Researcher: The target is a GNAT family N-acetyltransferase from Hyphomicrobiales.

Target sequence: MIEANLLRTLEEKVAIEEAQFDDLPAIIAIDSDLTGIQKPETWYGYYAPVMTGAQRTFMVARHDGAVVGYVVGEVRAWEFGSPPCGWLFAIGVRKDVRLAGIGTLLFNALQERFRRLGVHTMRTMLHIDDHLLISFFRSHGMTAGPFIELEMGISSGPGDA

Starting binder: DFIKKFFKKVAESGYDDKAFYRIFYEVHIEAEKNKKNKKVRKELKKFLKYLKKIFKEEKNEVLDKMADKLLKELD

Here is the predicted structure of the unmutated complex.
């Protein structure tokens, strides 16, 4: 069918592979274009555990030698009372790439890595206004989990009266 | 010149990992800009070798490995 042919075609043109240290400027460029915020320190920090052989997953989608997307995740355990689970920290695809399904390849690759690591739950967090990303995760079977996010402001004043 | 700026950033860094991450990013960008400029690339290599001395003294294996990756890129 058309769906199967499109997936085979995409897998022949796009490689999902381990991110290399020299991929970081391209990843930063993609992220800053998507979010409007350049944060290189965050990305080098996300990559740092890979240098020591830690179990952080950091993969890229590559097309014609260029980085066109990325995914970052890690197994976390016992935070908030949770048994081991896979956290998706970041996923992004270049805006100007017209190859549908790159995000799906990245998501599936992370899910498979978590499966091989022995976890059975995958989690993420996203801004409530990010309707496209919400729709993307829901289309892959993600639903509301058992946790809620709460926040409060912290005053910078001296606090005296 | 621009290398003096990098040395100043190291002096002001307090050897904080995030400051070094920013420095590595700027070195990456300069290396890409100057693929064919042997003088700039040689100066960047000297700077990275200086950083490696700091990272070895501080026993910061991660930053030392990052410096090695950049040195290979500059070859």

Modeller: All structures and binding outcomes here are predicted from models of the complex, not measured.

Researcher: The first mutant is Y25T/I29M/E73G. Binder Y25 lies against target I28, Q38, P40 and Y44, hydrogen-bonding to Q38. I29 grazes target P25, and E73 sits near the like-charged target D22.

Modeller: Predicted affinity falls sharply, so the starting design remains our reference. T25 reaches only target P40, while M29 and G73 make no steady contact. Threonine is probably too short to replace the ring.

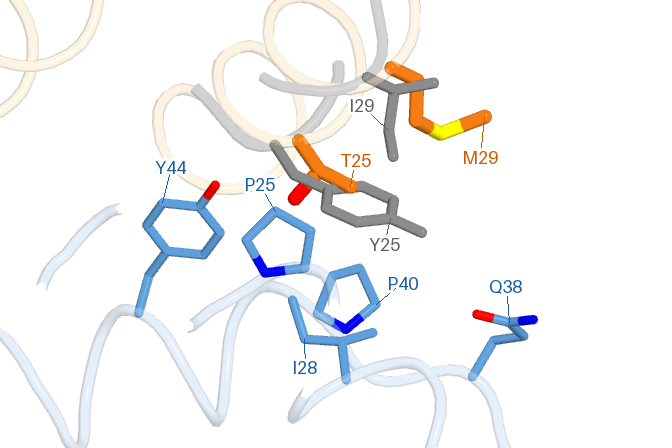
Y25T/I29M near target P25, I28, Q38, P40 and Y44, with old side chains gray, new ones orange and target residues blue. Throughout, dashed lines are the polar contacts of just the one model drawn; a bond that most other predictions lack is treated as absent in the text.

Researcher: What about K18R/Y21W/E73T? Binder K18 touches target E41, Y21 covers target E41, Y44 and G45, and E73 neighbors target D22.

Modeller: That is computed to be unfavorable. R18 and W21 keep the same partners, T73 skims target D22, and binder H28 stops packing against target Y44. The contacts offer no clear cause.

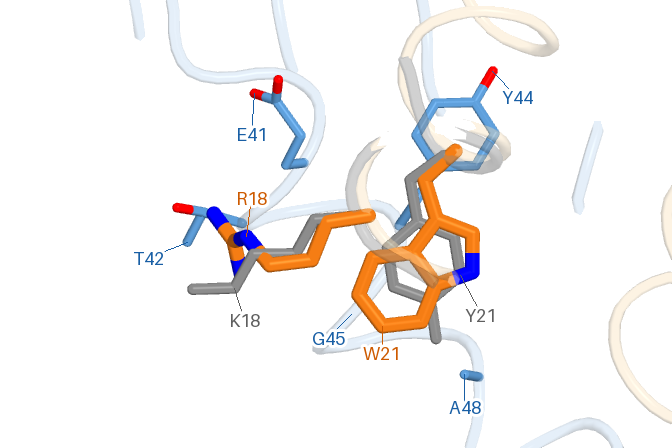
Y21W/K18R beside target E41, Y44 and G45.

Researcher: And Y25F/I29M/E73K? These again replace the tyrosine bonded to target Q38 and the residues near target P25 and D22.

Modeller: Predicted affinity holds about level, and the reference stays. F25 loses the hydrogen bond but keeps the packing and adds target P25, suggesting the ring matters more than its hydroxyl. M29 and K73 only brush the target.

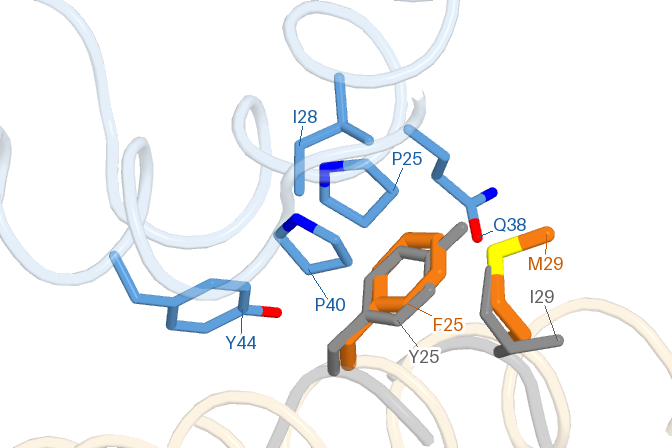
Y25F/I29M among target P25, I28, Q38, P40 and Y44.

Researcher: Next is R22I/M66L/K69Y. Binder R22 rests on target P40 and salt-bridges to E41. M66 and K69 share target F21 and M51, with M66 also reaching A48.

Modeller: It is computed to be strongly unfavorable, with no reliable placement of the binder. Isoleucine cannot form the salt bridge, though any of the three mutations could be responsible.

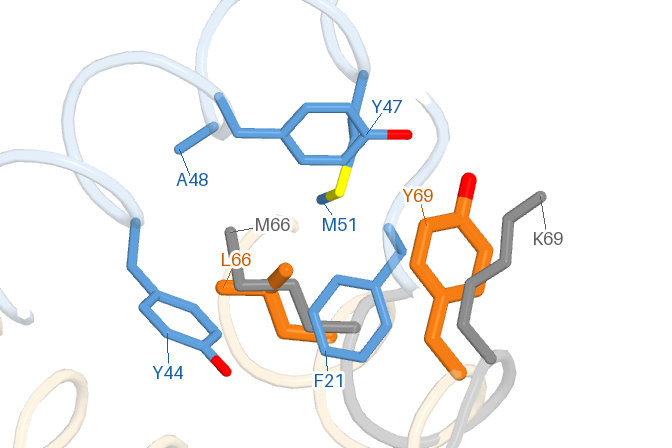
M66L/K69Y near target F21, A48 and M51.

Researcher: How does E32I/F55H/E73K fare? Binder E32 and F55 have no steady target contact, and E73 faces target D22.

Modeller: The modelled interface improves, making this the new reference. I32 settles on target P25 and K73 forms a salt bridge with target D22, while H55 makes no steady contact. Binder V62 and M66 gain target T52 and Y44, respectively. Added nonpolar packing and attraction replacing repulsion may both help, although E73K brought no net gain with its earlier companions.

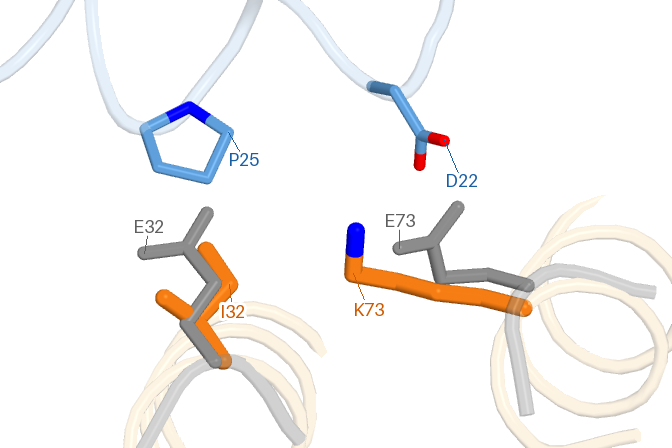
E73K/E32I beside target D22 and P25.

Researcher: On that background, take K18R/Y25W/K65N. Binder K18 now grazes target E41, Y25 keeps its bond to target Q38, and K65 hydrogen-bonds to the backbone of target M51.

Modeller: Predicted affinity falls. R18 packs against target E41, but W25 and N65 lose their hydrogen bonds, and binder F24 and V62 lose packing. Asparagine may be too short to reach that backbone.

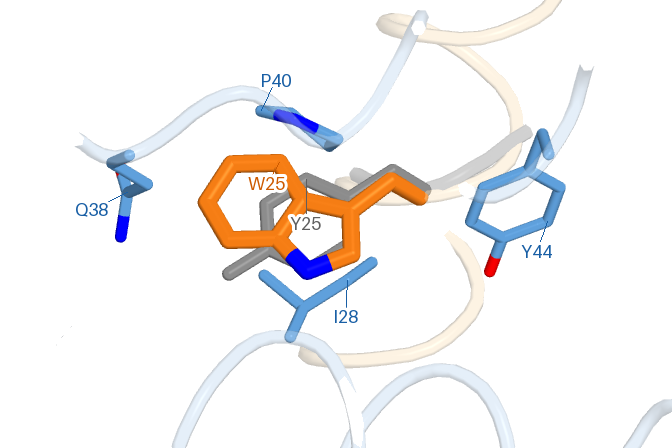
Y25W among target I28, Q38, P40 and Y44.

Researcher: R22Y/F24L/L70R? Binder R22 pairs with target E41, F24 touches target Y44, and L70 touches target F21.

Modeller: The modelled interface deteriorates badly, leaving the binder's position uncertain. Removing a salt bridge and putting charge beside an aromatic ring are both plausible causes.

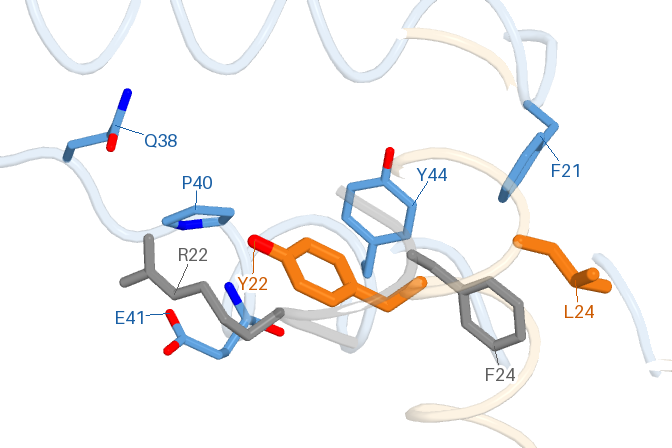
R22Y/F24L overlaid on the reference pose, near target F21, P40, E41 and Y44.

Researcher: Consider R22G/F24K/Y25F, at binder residues that together cover target I28, Q38, P40, E41 and Y44.

Modeller: Predicted affinity drops steeply, and no convincing pose emerges. Y25F was tolerated in an earlier combination, so suspicion falls on the helix-weakening glycine, which cannot pair with target E41, or the lysine replacing a ring.

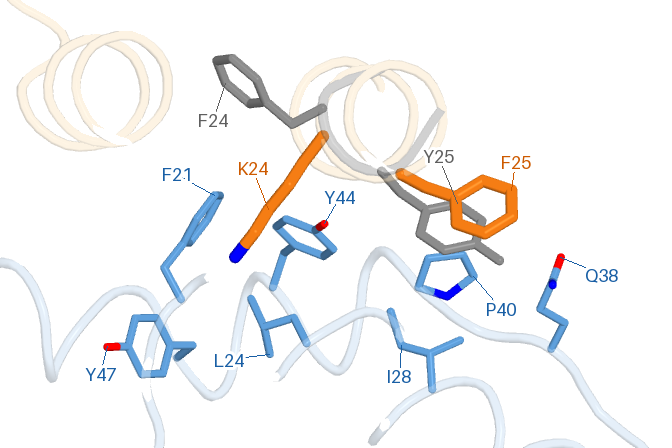
Y25F/F24K overlaid on the reference pose, near target F21, I28, Q38, P40 and Y44.

Researcher: What of K18Q/K65Y/L70Y? The original residues graze target E41, bond to target M51 and touch target F21, respectively.

Modeller: This is computed to be very unfavorable. Q18 still only grazes. Y70 gains a hydrogen bond to target Y44, but Y65 loses the backbone bond, and binder V62 and M66 shed contacts. Two bulky rings may unseat the binder's fourth helix.

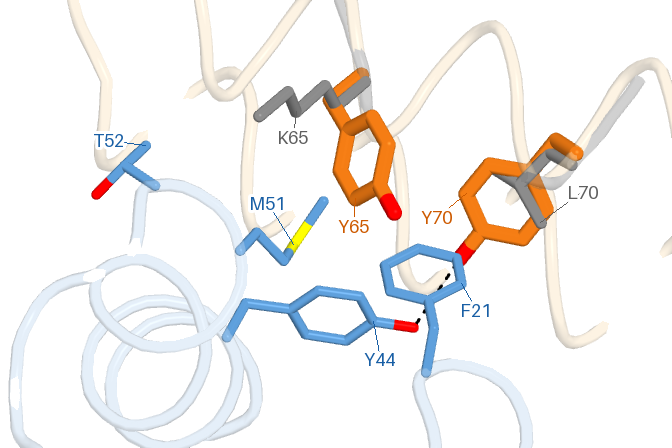
K65Y/L70Y near target F21, Y44, M51 and T52.

Researcher: Then R22K/H28I/M66L. Binder R22 pairs with target E41, H28 hydrogen-bonds to target D22 and Y44, and M66 spans target F21, Y44, A48 and M51.

Modeller: Predicted affinity falls a long way, with no dependable pose. Lysine preserves the charge, but isoleucine cannot make histidine's hydrogen bonds, which may contribute.

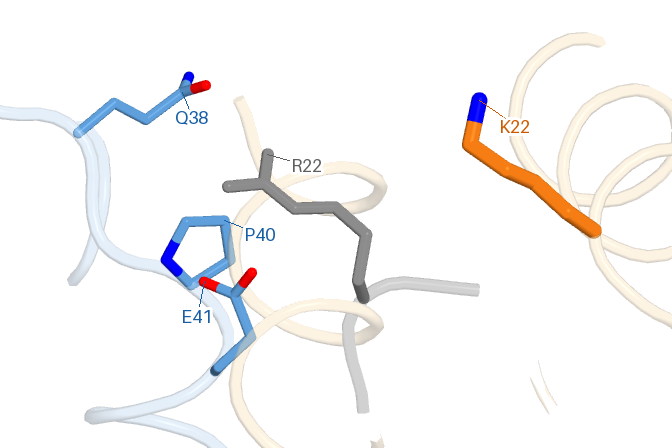
R22K overlaid on the reference pose, beside target Q38, P40 and E41.

Researcher: How about V62P/K65R/L70M? Binder V62 contacts target A48, M51 and T52, K65 bonds to target M51, and L70 meets target F21.

Modeller: The modelled interface is about as good, so the reference stands. P62 keeps only target A48, R65 moves to target T52, and M70 stays on target F21. Gains elsewhere, including a bond from binder R22 to the backbone of target Q38, may offset the losses.

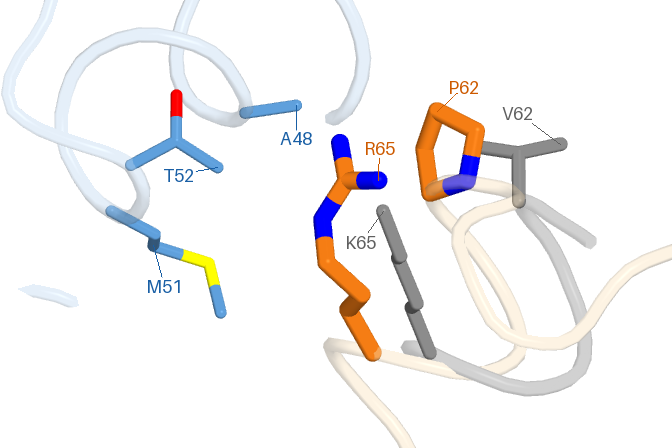
V62P/K65R near target A48, M51 and T52, with the old binder overlaid on the new pose.

Researcher: And K18H/Y21K/H28W? Binder K18 skims target E41, Y21 covers target E41, Y44 and G45, and H28 bonds to target D22 and Y44.

Modeller: The computed effect is severely unfavorable, and the pose is unresolved. Lysine lacks tyrosine's flat face, and tryptophan may be too large for the histidine's site.

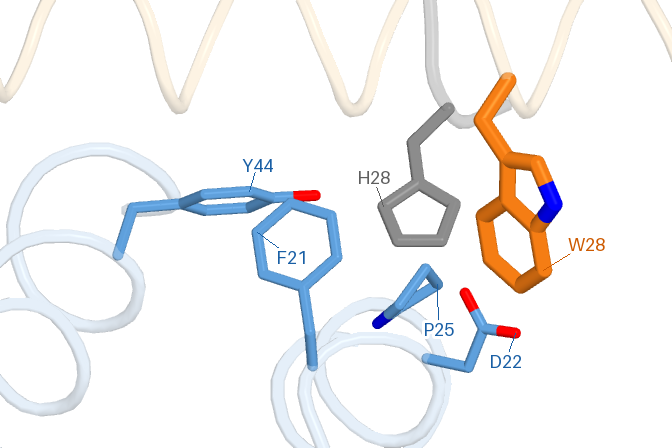
H28W overlaid on the reference pose, among target F21, D22, P25 and Y44.

Researcher: Take R22Y/M66F/K69F. Binder R22 pairs with target E41, while M66 and K69 both touch target F21 and M51.

Modeller: Predicted affinity falls heavily. Both phenylalanines keep their predecessors' partners, but Y22 retains only target P40, and binder V62 leaves target M51 and T52. The missing salt bridge is a likely contributor.

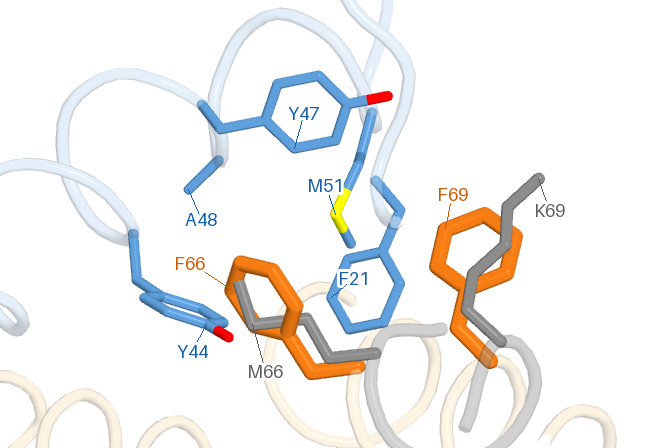
M66F/K69F near target F21, Y44, A48 and M51.

Researcher: Y25F/R41F/K69E? Binder Y25 bonds to target Q38, binder R41 has no steady target contact, and K69 touches target F21 and M51.

Modeller: The modelled interface deteriorates greatly, and no trustworthy pose remains. The original contacts do not explain so large a loss.

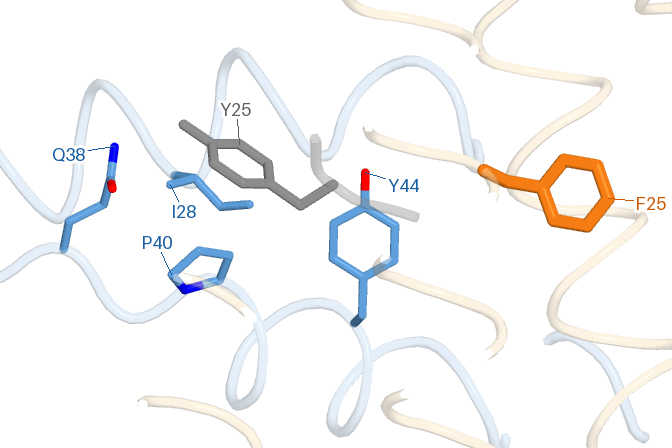
Y25F overlaid on the reference pose, among target I28, Q38, P40 and Y44.

Researcher: What about K18M/F24Y/K69E? Binder K18 grazes target E41, F24 meets target Y44, and K69 touches target F21 and M51.

Modeller: It is computed to be favorable and becomes the reference. M18 packs against target E41, Y24 stays on target Y44, and E69 keeps only target F21. Methionine's closer fit might help, but no mutation is isolated. K69E is evidently tolerated in this combination.

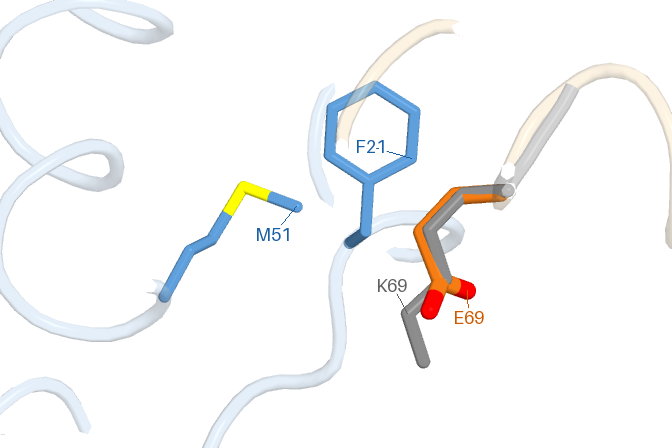
K69E beside target F21 and M51.

Researcher: From there, R22V/Y25T/I32W. Binder R22 pairs with target E41, Y25 lies on target I28, P40 and Y44, and I32 on target P25.

Modeller: Predicted affinity plunges, with no credible placement. Valine and threonine are short and poorly suited to helices, so they probably cannot replace the salt bridge and ring.

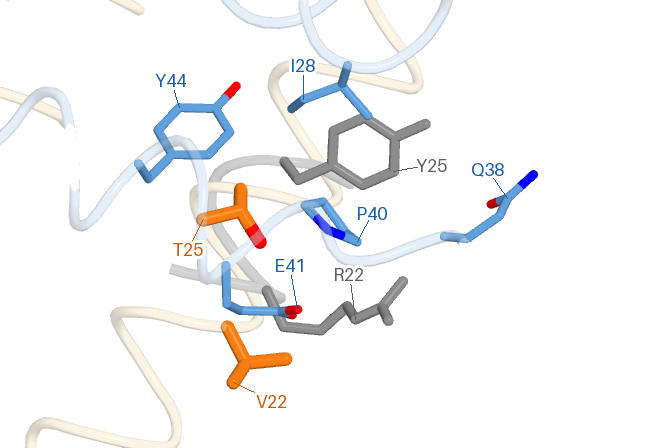
Y25T/R22V near target I28, Q38, P40, E41 and Y44.

Researcher: And Y21L/R22N/E69G? Binder Y21 covers target E41, Y44 and G45, R22 touches target P40 and E41, and E69 meets target F21.

Modeller: The modelled interface deteriorates markedly. L21 loses target G45, G69 hardly reaches target F21, and binder Y24 leaves target Y44. N22 hydrogen-bonds to target E41 but lacks arginine's charge and reach. The smaller side chains seem to cover too little.

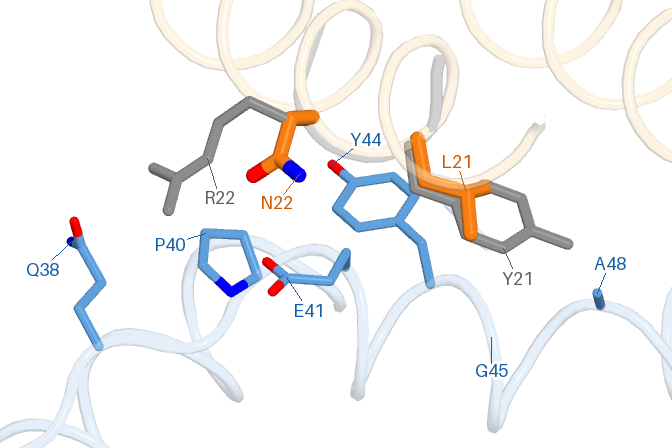
Y21L/R22N near target P40, E41, Y44 and G45.

Researcher: How does R22V/Y25F/H28F do? Binder R22 pairs with target E41, Y25 bonds to target Q38, and H28 to target D22 and Y44.

Modeller: That is computed to be highly unfavorable, without a settled pose. None of the new side chains can make those polar links, and their combined loss may be too much.

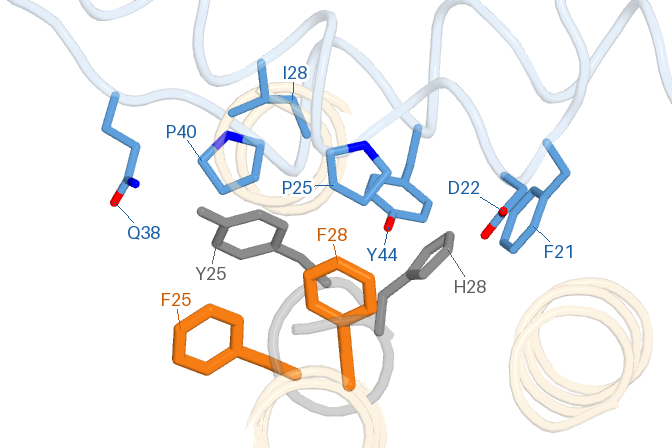
Y25F/H28F overlaid on the reference pose, near target F21, D22, P25, Q38 and Y44.

Researcher: Which design is best overall?

Modeller: The one carrying K18M/F24Y/E32I/F55H/K69E/E73K. Its predicted affinity exceeds the starting design's, and its interface is modelled with confidence.

Final binder: DFIKKFFKKVAESGYDDMAFYRIYYEVHIEAIKNKKNKKVRKELKKFLKYLKKIHKEEKNEVLDKMADELLKKLD

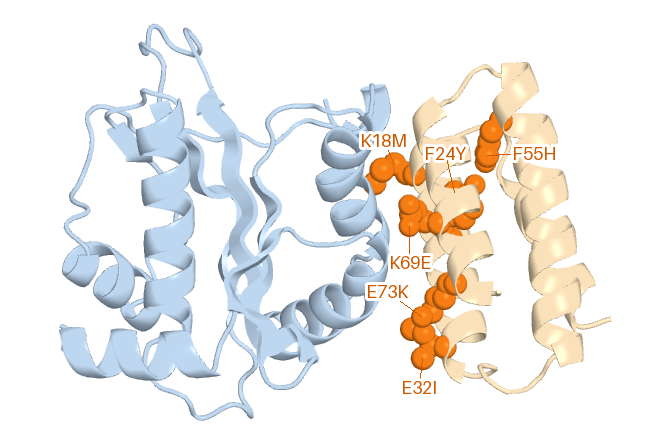
The final complex, with the target pale blue, the binder pale orange and changed side chains as orange spheres.

Researcher: What does this target want from a binder?

Modeller: The predictions favor broad packing flanked by complementary charges. On the binder's second helix, that means rings at 21, 24 and 25 around target Y44, arginine at 22 for target E41, and histidine at 28 bonding to target D22 and Y44. Nonpolar M18 and I32 extend the coverage to target E41 and P25.

On the fourth helix, they favor binder M66 and a flexible nonpolar residue at 70 against target F21, V62 and K65 beside target A48 and M51, though those two allow some substitution, and lysine at 73 opposite target D22.

Avoid shrinking the binder's rings or adding bulky ones at 65 and 70 together. Every mutant replacing binder R22 or H28 is predicted to bind far more weakly, but since mutations always come in threes, each position's role remains an inference.